User: Which surface of nuclear transport factor 2B-like, from Syzygium oleosum, does this nanobody cover?

Target: MEEGNQDLKIAAAKRFLENYYRTFDANGADLASLYREESVMIFEGRKLQGKEAILAELTSLQQCRHQILTIGCQPTPLGSSDLLATVSGNIWLDGKQDARLFAQMFMLVPTPEGSFYVSRSTFLYLVSELRGTFVA

Starting nanobody: QVQLQESGGGLVQAGGSLRLSCAASGNISSILFIGWYRQAPGKEREFVAGILRGRTYYADSVKGRFTISRDNAKNTVYLQMNSLKPEDTAVYYCAALSRDTLEFYWGQGTQVTVSS

Co-folded model of the target and the binder:
Amino acid sequence: MEEGNQDLKIAAAKRFLENYYRTFDANGADLASLYREESVMIFEGRKLQGKEAILAELTSLQQCRHQILTIGCQPTPLGSSDLLATVSGNIWLDGKQDARLFAQMFMLVPTPEGSFYVSRSTFLYLVSELRGTFVA
Amino acid sequence: QVQLQESGGGLVQAGGSLRLSCAASGNISSILFIGWYRQAPGKEREFVAGILRGRTYYADSVKGRFTISRDNAKNTVYLQMNSLKPEDTAVYYCAALSRDTLEFYWGQGTQVTVSS
């Protein structure tokens, strides 16, 4: 495979993730088109199976704001077009002034339109003092 | 996939130290995150310490007292627990996240009891 095509796909994935959090912070329900019935999210160890369950959880988070600090993207095993993305950053919940550090991993599957859908994601708070209030 | 085996738990007096070990086997090259959670009776499981892509992270309640480290040659992660307090009493679980499936794998747990 051409290395240049992989670089363009990685750059597109980073833009997708920047838009993902912008959309999340504006209105989490608008993330619906980015998830499928086969999608799985693990939220602080709790498994959410399918688009409906995932969106119910994401929309239950109110007044949150994400700030991306790092994005890394890499190919998955040979024979797959999927990308593994690792995001770290700050999140503010429910209007609180103190940020919490988070990490989120994504398995991104390219779509024919040149975008992605999220086939798997895992979210972790890295400092968990407030986790019970908003992790559900 | 990934199998985890904890060891090193036990009874210790307040102010004492313990070192927990977590030996990983199976598809260990897929491990993106490995760390420790704990669950005290009647409480929810909580994050203690972890390694994500080479960086270490700690819960505020253990920062400065606990140290997580990794021996890549032995595929083992350690939790050095110093200045132990009765509120550190819990079952400690090793957990790993596979980058291939993004699934968590858990050990059986090891009991840590800190007496006053």
């Amino acid at each position: 495979m051409e290395e240049g095509n992989q670089d363009l796909k990685i750059a597109a994935a980073k833009r997708f993730l920047e838009n993902y959090y912008r959309t999340f912070d504006a209105n989490g329900a608008d993330l619906a088109s980015l998830y499928r019935e086969e999608s799985v999210m693990i939220f602080e160890g709790r498994k959410l199976q399918g688009k409906e369950a995932i969106l119910a959880e994401l929309t239950s988070l109110q007044q949150c704001r994400h700030q991306i600090l790092t994005i890394g993207c890499q190919p998955t095993p040979l024979g797959s077009s999927d990308l593994l993305a690792t995001v770290s950053g700050n999140i503010w919940l429910d209007g609180k002034q103190d940020a919490r550090l988070f990490a989120q991993m994504f398995m991104l599957v390219p779509t024919p339109e040149g975008s992605f859908y999220v086939s798997r994601s895992t979210f972790l708070y890295l400092v968990s003092e407030l986790r019970g209030t908003f992790v559900a | 996939q990934v199998q985890l085996q904890e060891s090193g738990g036990g009874l210790v007096q307040a102010g004492g130290s313990l070192r927990l070990s977590c030996a990983a086997s199976g598809n260990i090259s897929s491990i993106l995150f490995i760390g420790w959670y704990r669950q005290a009776p009647g409480k929810e499981r909580e994050f203690v310490a972890g390694i994500l892509r080479g960086r270490t992270y700690y819960a505020d309640s253990v920062k400065g007292r606990f140290t997580i480290s990794r021996d890549n040659a032995k595929n083992t992660v350690y939790l050095q627990m110093n200045s132990l307090k009765p509120e550190d009493t819990a079952v400690y679980y090793c957990a790993a996240l596979s980058r291939d499936t993004l699934e968590f794998y858990w050990g059986q747990g090891t009991q840590v009891t800190v007496s006053s």

Advisor: The modelled site spreads across the target's beta strands and adjoining loops. Every structure and outcome here is computed, and none of these nanobodies has been made or assayed. Numbering is sequential along each chain rather than by an antibody scheme, and mutations are always in the binder.

User: What does R53V in CDR2 do?

Advisor: It underperforms the starting design in silico and is dropped. A long, positive side chain becomes short and nonpolar, but neither version has a reliable placement on the target, so contacts cannot explain the loss.

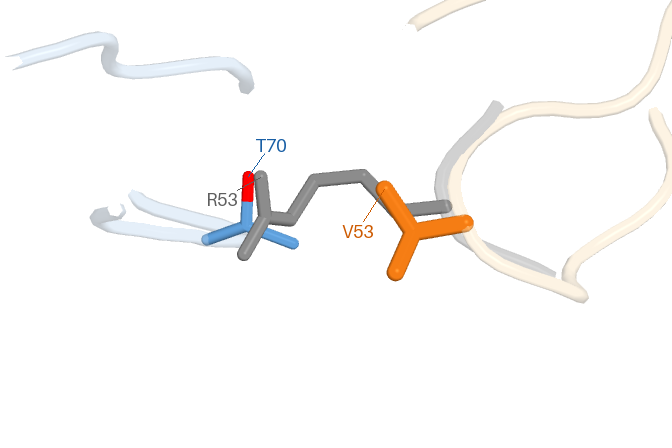
R53V near target T70, with the old binder laid onto the new pose (old side chain gray, new orange, target residues blue). Each close-up shows one of several predicted models, with close polar atoms joined by dashes; a bond that most other predictions lack is treated as absent in the text.

User: And Y57T, also in CDR2?

Advisor: This candidate also underperforms, leaving the start as the current lead. Threonine keeps a hydroxyl but gives up the aromatic ring. With both poses uncertain, no particular contact can be blamed.

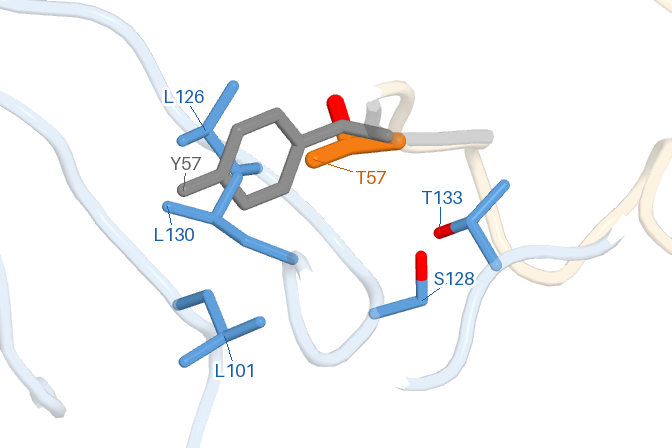
Y57T with target L101, L126 and S128.

User: What about F33Y in CDR1 with L97T in CDR3?

Advisor: The pair outperforms the start in silico and becomes the current lead. The binder now takes a well-defined position, with Y33 against target L124 and T97 against target T122. Both mutations add a hydroxyl, and threonine is smaller than leucine, which may ease the fit. This comparison cannot divide the credit.

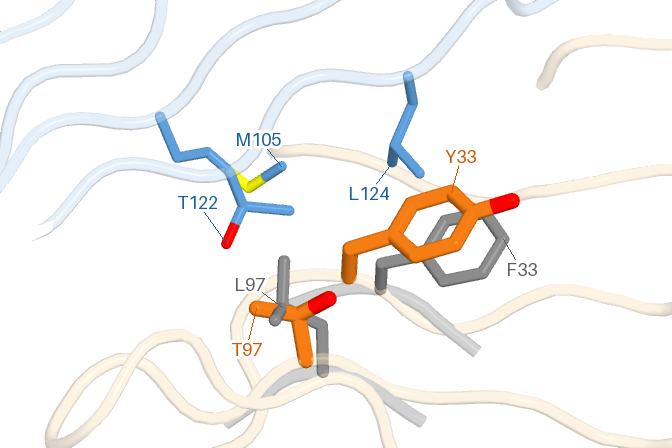
F33Y and L97T with target M105, T122 and L124.

User: How do L102D and F104W in CDR3 fare?

Advisor: They underperform the current lead by a wide margin. In the lead, binder L102 nestles among target M105, F106, R120 and S121 and makes a backbone hydrogen bond to T122, while binder F104 meets target G45 and L124. The candidate has no dependable pose. Burying a charge at 102 could be costly, as could the larger ring at 104.

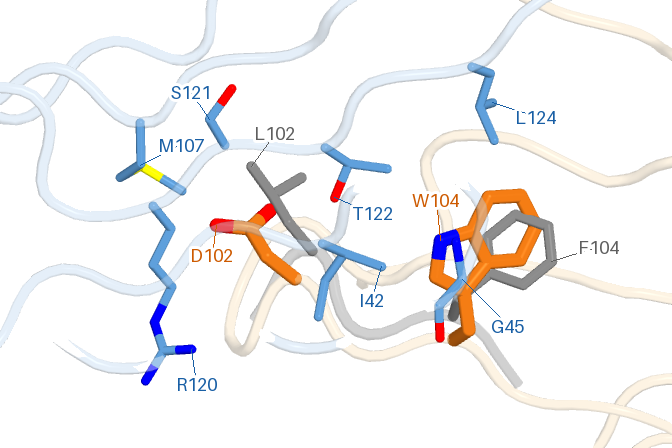
L102D and F104W laid onto the earlier design's pose, near target G45, R120, T122 and L124.

User: Suppose Y58M in CDR2 is combined with L102Y?

Advisor: That underperforms heavily in silico. Binder Y58 only grazes target V127 in the lead, whereas L102 is closely surrounded, and after the change the placement becomes uncertain. Tyrosine may be too bulky or polar at 102, though Y58M could contribute.

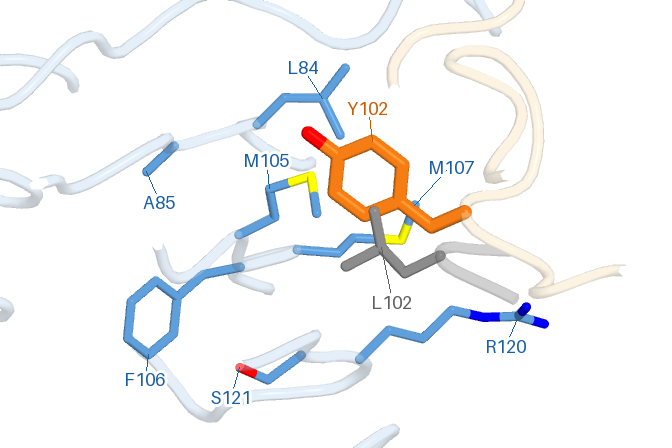
L102Y among target L84, M105, F106 and R120.

User: What happens with R99N in CDR3?

Advisor: It comes out about level with the current lead and is not kept. Binder R99 rests on target L84, while asparagine just brushes P77 and L84. The positive charge appears dispensable here.

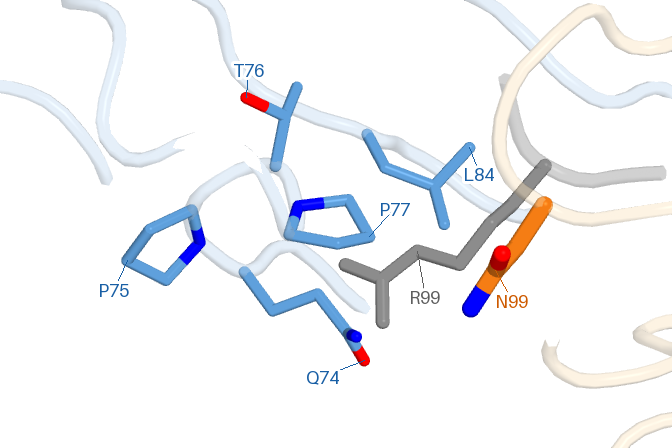
R99N beside target P75, P77 and L84.

User: And Y33M with Y57F?

Advisor: This candidate greatly underperforms. In the lead, binder Y33 touches target L124, and binder Y57 lies against target L101 and L126. Removing the ring at 33 and the hydroxyl at 57 leaves no trustworthy pose, and either loss could be responsible.

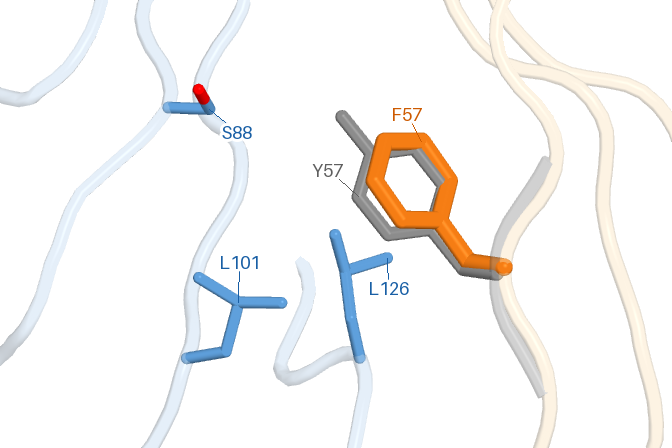
Y57F laid onto the earlier design's pose, with target S88, L101 and L126.

User: What do Y58T and R99V do together?

Advisor: They roughly match the current lead, which stays. Binder position 58 loses its faint touch on target V127, while V99 sits against target P77 as well as L84. Both positions seem tolerant, although opposing effects could cancel.

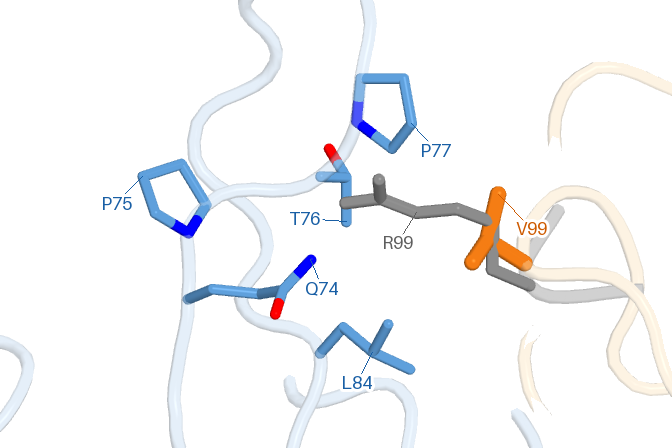
R99V beside target P77 and L84.

User: How about L32P in CDR1 and E103D in CDR3?

Advisor: This pair outperforms the current lead by a large margin in silico, and both mutations carry forward. Binder P32 keeps leucine's contacts with target L84 and M105. Binder E103 forms a salt bridge with target K47, whereas the shorter D103 pairs with both K47 and R120. Elsewhere, binder Y33 gains target M105 and L126, and framework E46 reaches target S128. Proline may stiffen its loop and aspartate may place its charge better, but neither is tried alone.

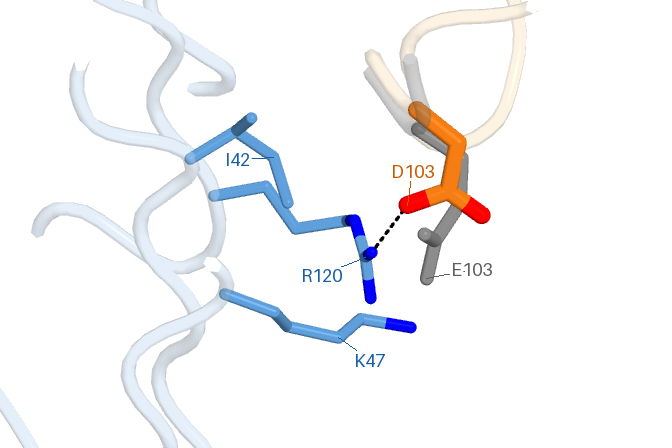
E103D with target I42, K47 and R120.

User: What if T97L restores the original leucine?

Advisor: The reversion underperforms sharply. Binder T97 now lies against target M105, and with leucine the binder has no settled position. This single mutation shows that threonine matters in this background, perhaps because the space suits a smaller or more polar side chain.

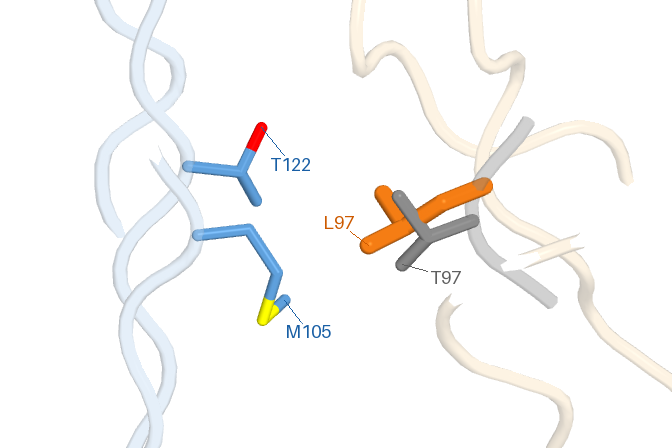
T97L with target M105 and T122.

User: And Y33F together with L102F?

Advisor: In silico, it underperforms the current lead substantially. Binder F33 retains target L124 but loses M105 and L126. Binder F102 keeps target M105, F106 and the backbone bond to T122, but trades R120 and S121 for L84. Also gone are binder E46's contact with target S128, binder R55's with target T70, and binder Y57's hydrogen bond to target S88. Such scattered losses suggest that the whole binder shifts, through either mutation or both.

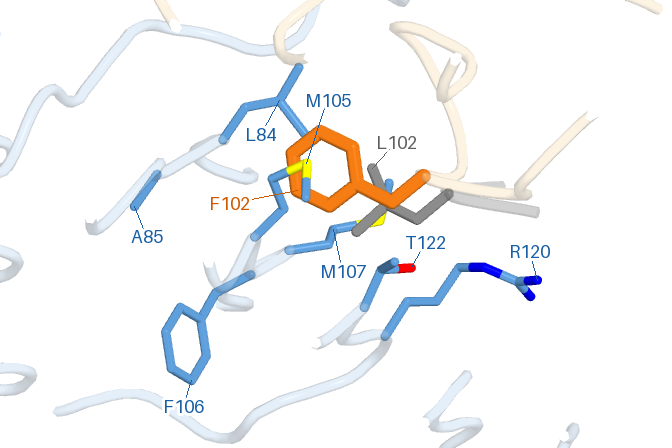
L102F among target L84, M105, F106, R120 and T122.

User: What does F104L do alone?

Advisor: It outperforms the current lead in silico and takes its place. Leucine meets target L124 just as phenylalanine does, while binder R99 loses target L84 and binder L102 loses target S121. The smaller side chain may fit more easily, but the contacts do not explain the gain.

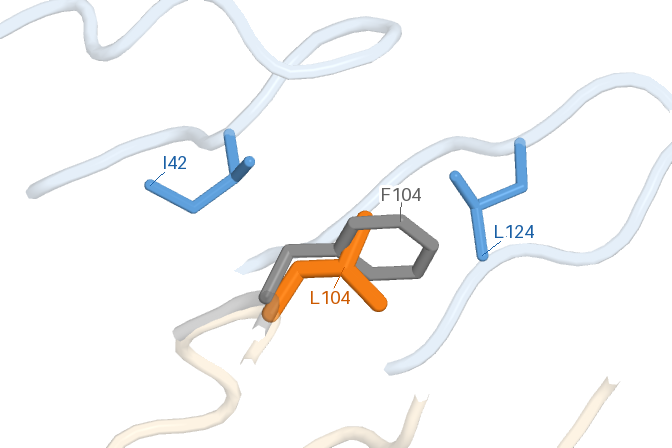
F104L with target I42 and L124.

User: How does T97E with L102M compare?

Advisor: It underperforms severely. In the lead, binder T97 and L102 both touch target M105, and L102 also meets target L84, F106 and R120. The candidate cannot be placed with confidence. Glutamate brings charge to a nonpolar patch and methionine lacks leucine's branched shape, so either might disturb the fit.

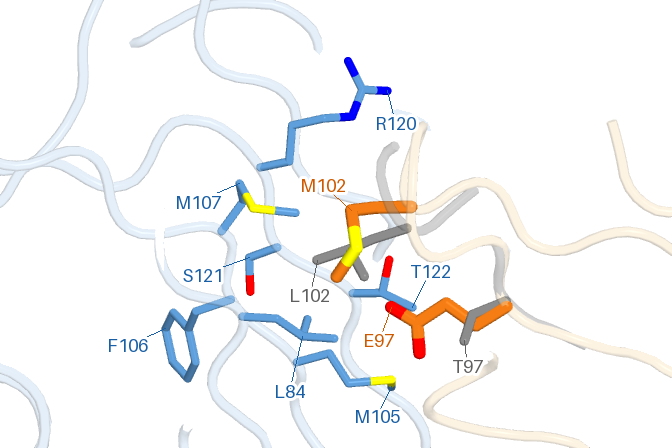
T97E and L102M laid onto the earlier design's pose, near target L84, M105, F106 and R120.

User: What about L52N in CDR2?

Advisor: The candidate underperforms the current lead. Binder L52 covers target T86, S88 and A103. Asparagine keeps A103 and hydrogen-bonds to the backbone of target V87, but gives up T86 and S88, and binder L102 loses target L84. The new bond apparently fails to repay the lost packing and the cost of taking an amide out of water.

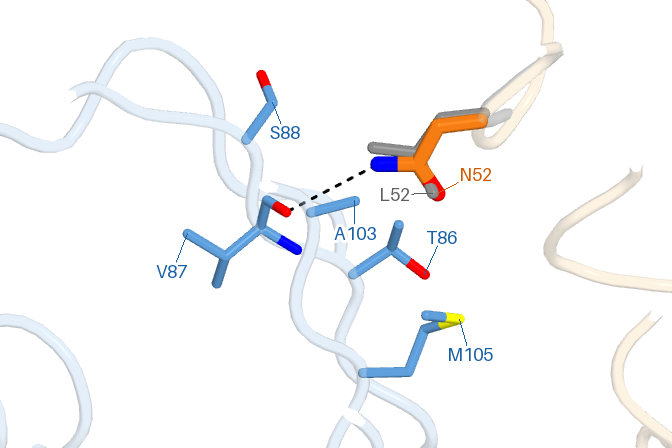
L52N with target T86, V87, S88 and A103.

User: And Y33L with L52E?

Advisor: These underperform by a long way in silico. Binder Y33 spans target M105, L124 and L126 in the lead, and binder L52 occupies the uncharged patch around target A103. No credible pose remains with the mutations, plausibly because of the missing ring, the added charge or both.

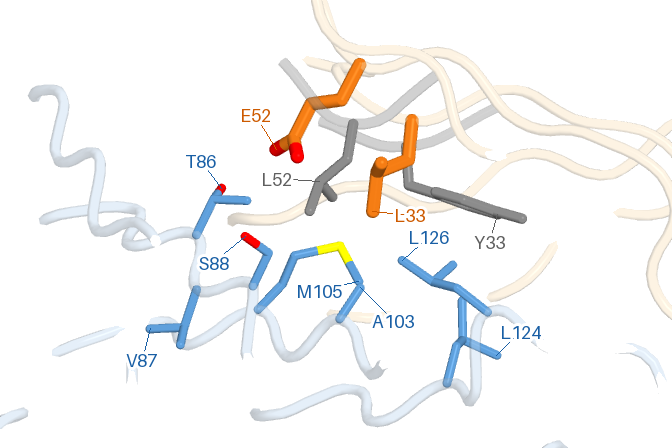
Y33L and L52E laid onto the earlier design's pose, near target T86, A103, M105 and L124.

User: Which design is best overall, and what does this target want?

Advisor: The best carries L32P, F33Y, L97T, E103D and F104L. It far outperforms the start in silico and has a confidently predicted interface.

Its sequence: QVQLQESGGGLVQAGGSLRLSCAASGNISSIPYIGWYRQAPGKEREFVAGILRGRTYYADSVKGRFTISRDNAKNTVYLQMNSLKPEDTAVYYCAATSRDTLDLYWGQGTQVTVSS

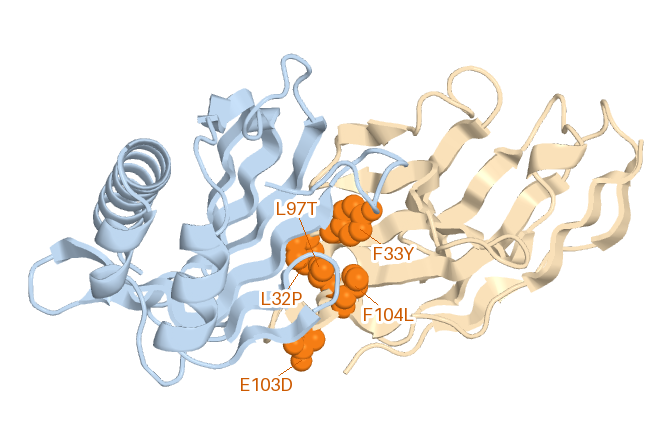
The final complex, with the target pale blue, the binder pale orange and side chains that differ from the start as orange spheres.

The predictions favor closely fitted, uncharged side chains over the target's nonpolar strand surface. Binder P32, Y33, T97 and L102 gather around target M105, and binder L104 lies on target L124. In CDR3, T101 and L102 make backbone hydrogen bonds to target R120 and T122 respectively, and the short, acidic D103 pairs with target R120. In CDR2, the predictions favor nonpolar L52 over target A103, and Y57, which lies on target L101 and L126 and hydrogen-bonds to S88. Binder positions 58 and 99 appear more forgiving.

The models argue against leucine at binder position 97, asparagine at 52 and, in the starting background, valine at 53 or threonine at 57. They also disfavor candidates that replace Y33 or L102 or put glutamate at 52 or 97, although that evidence comes only from paired mutations.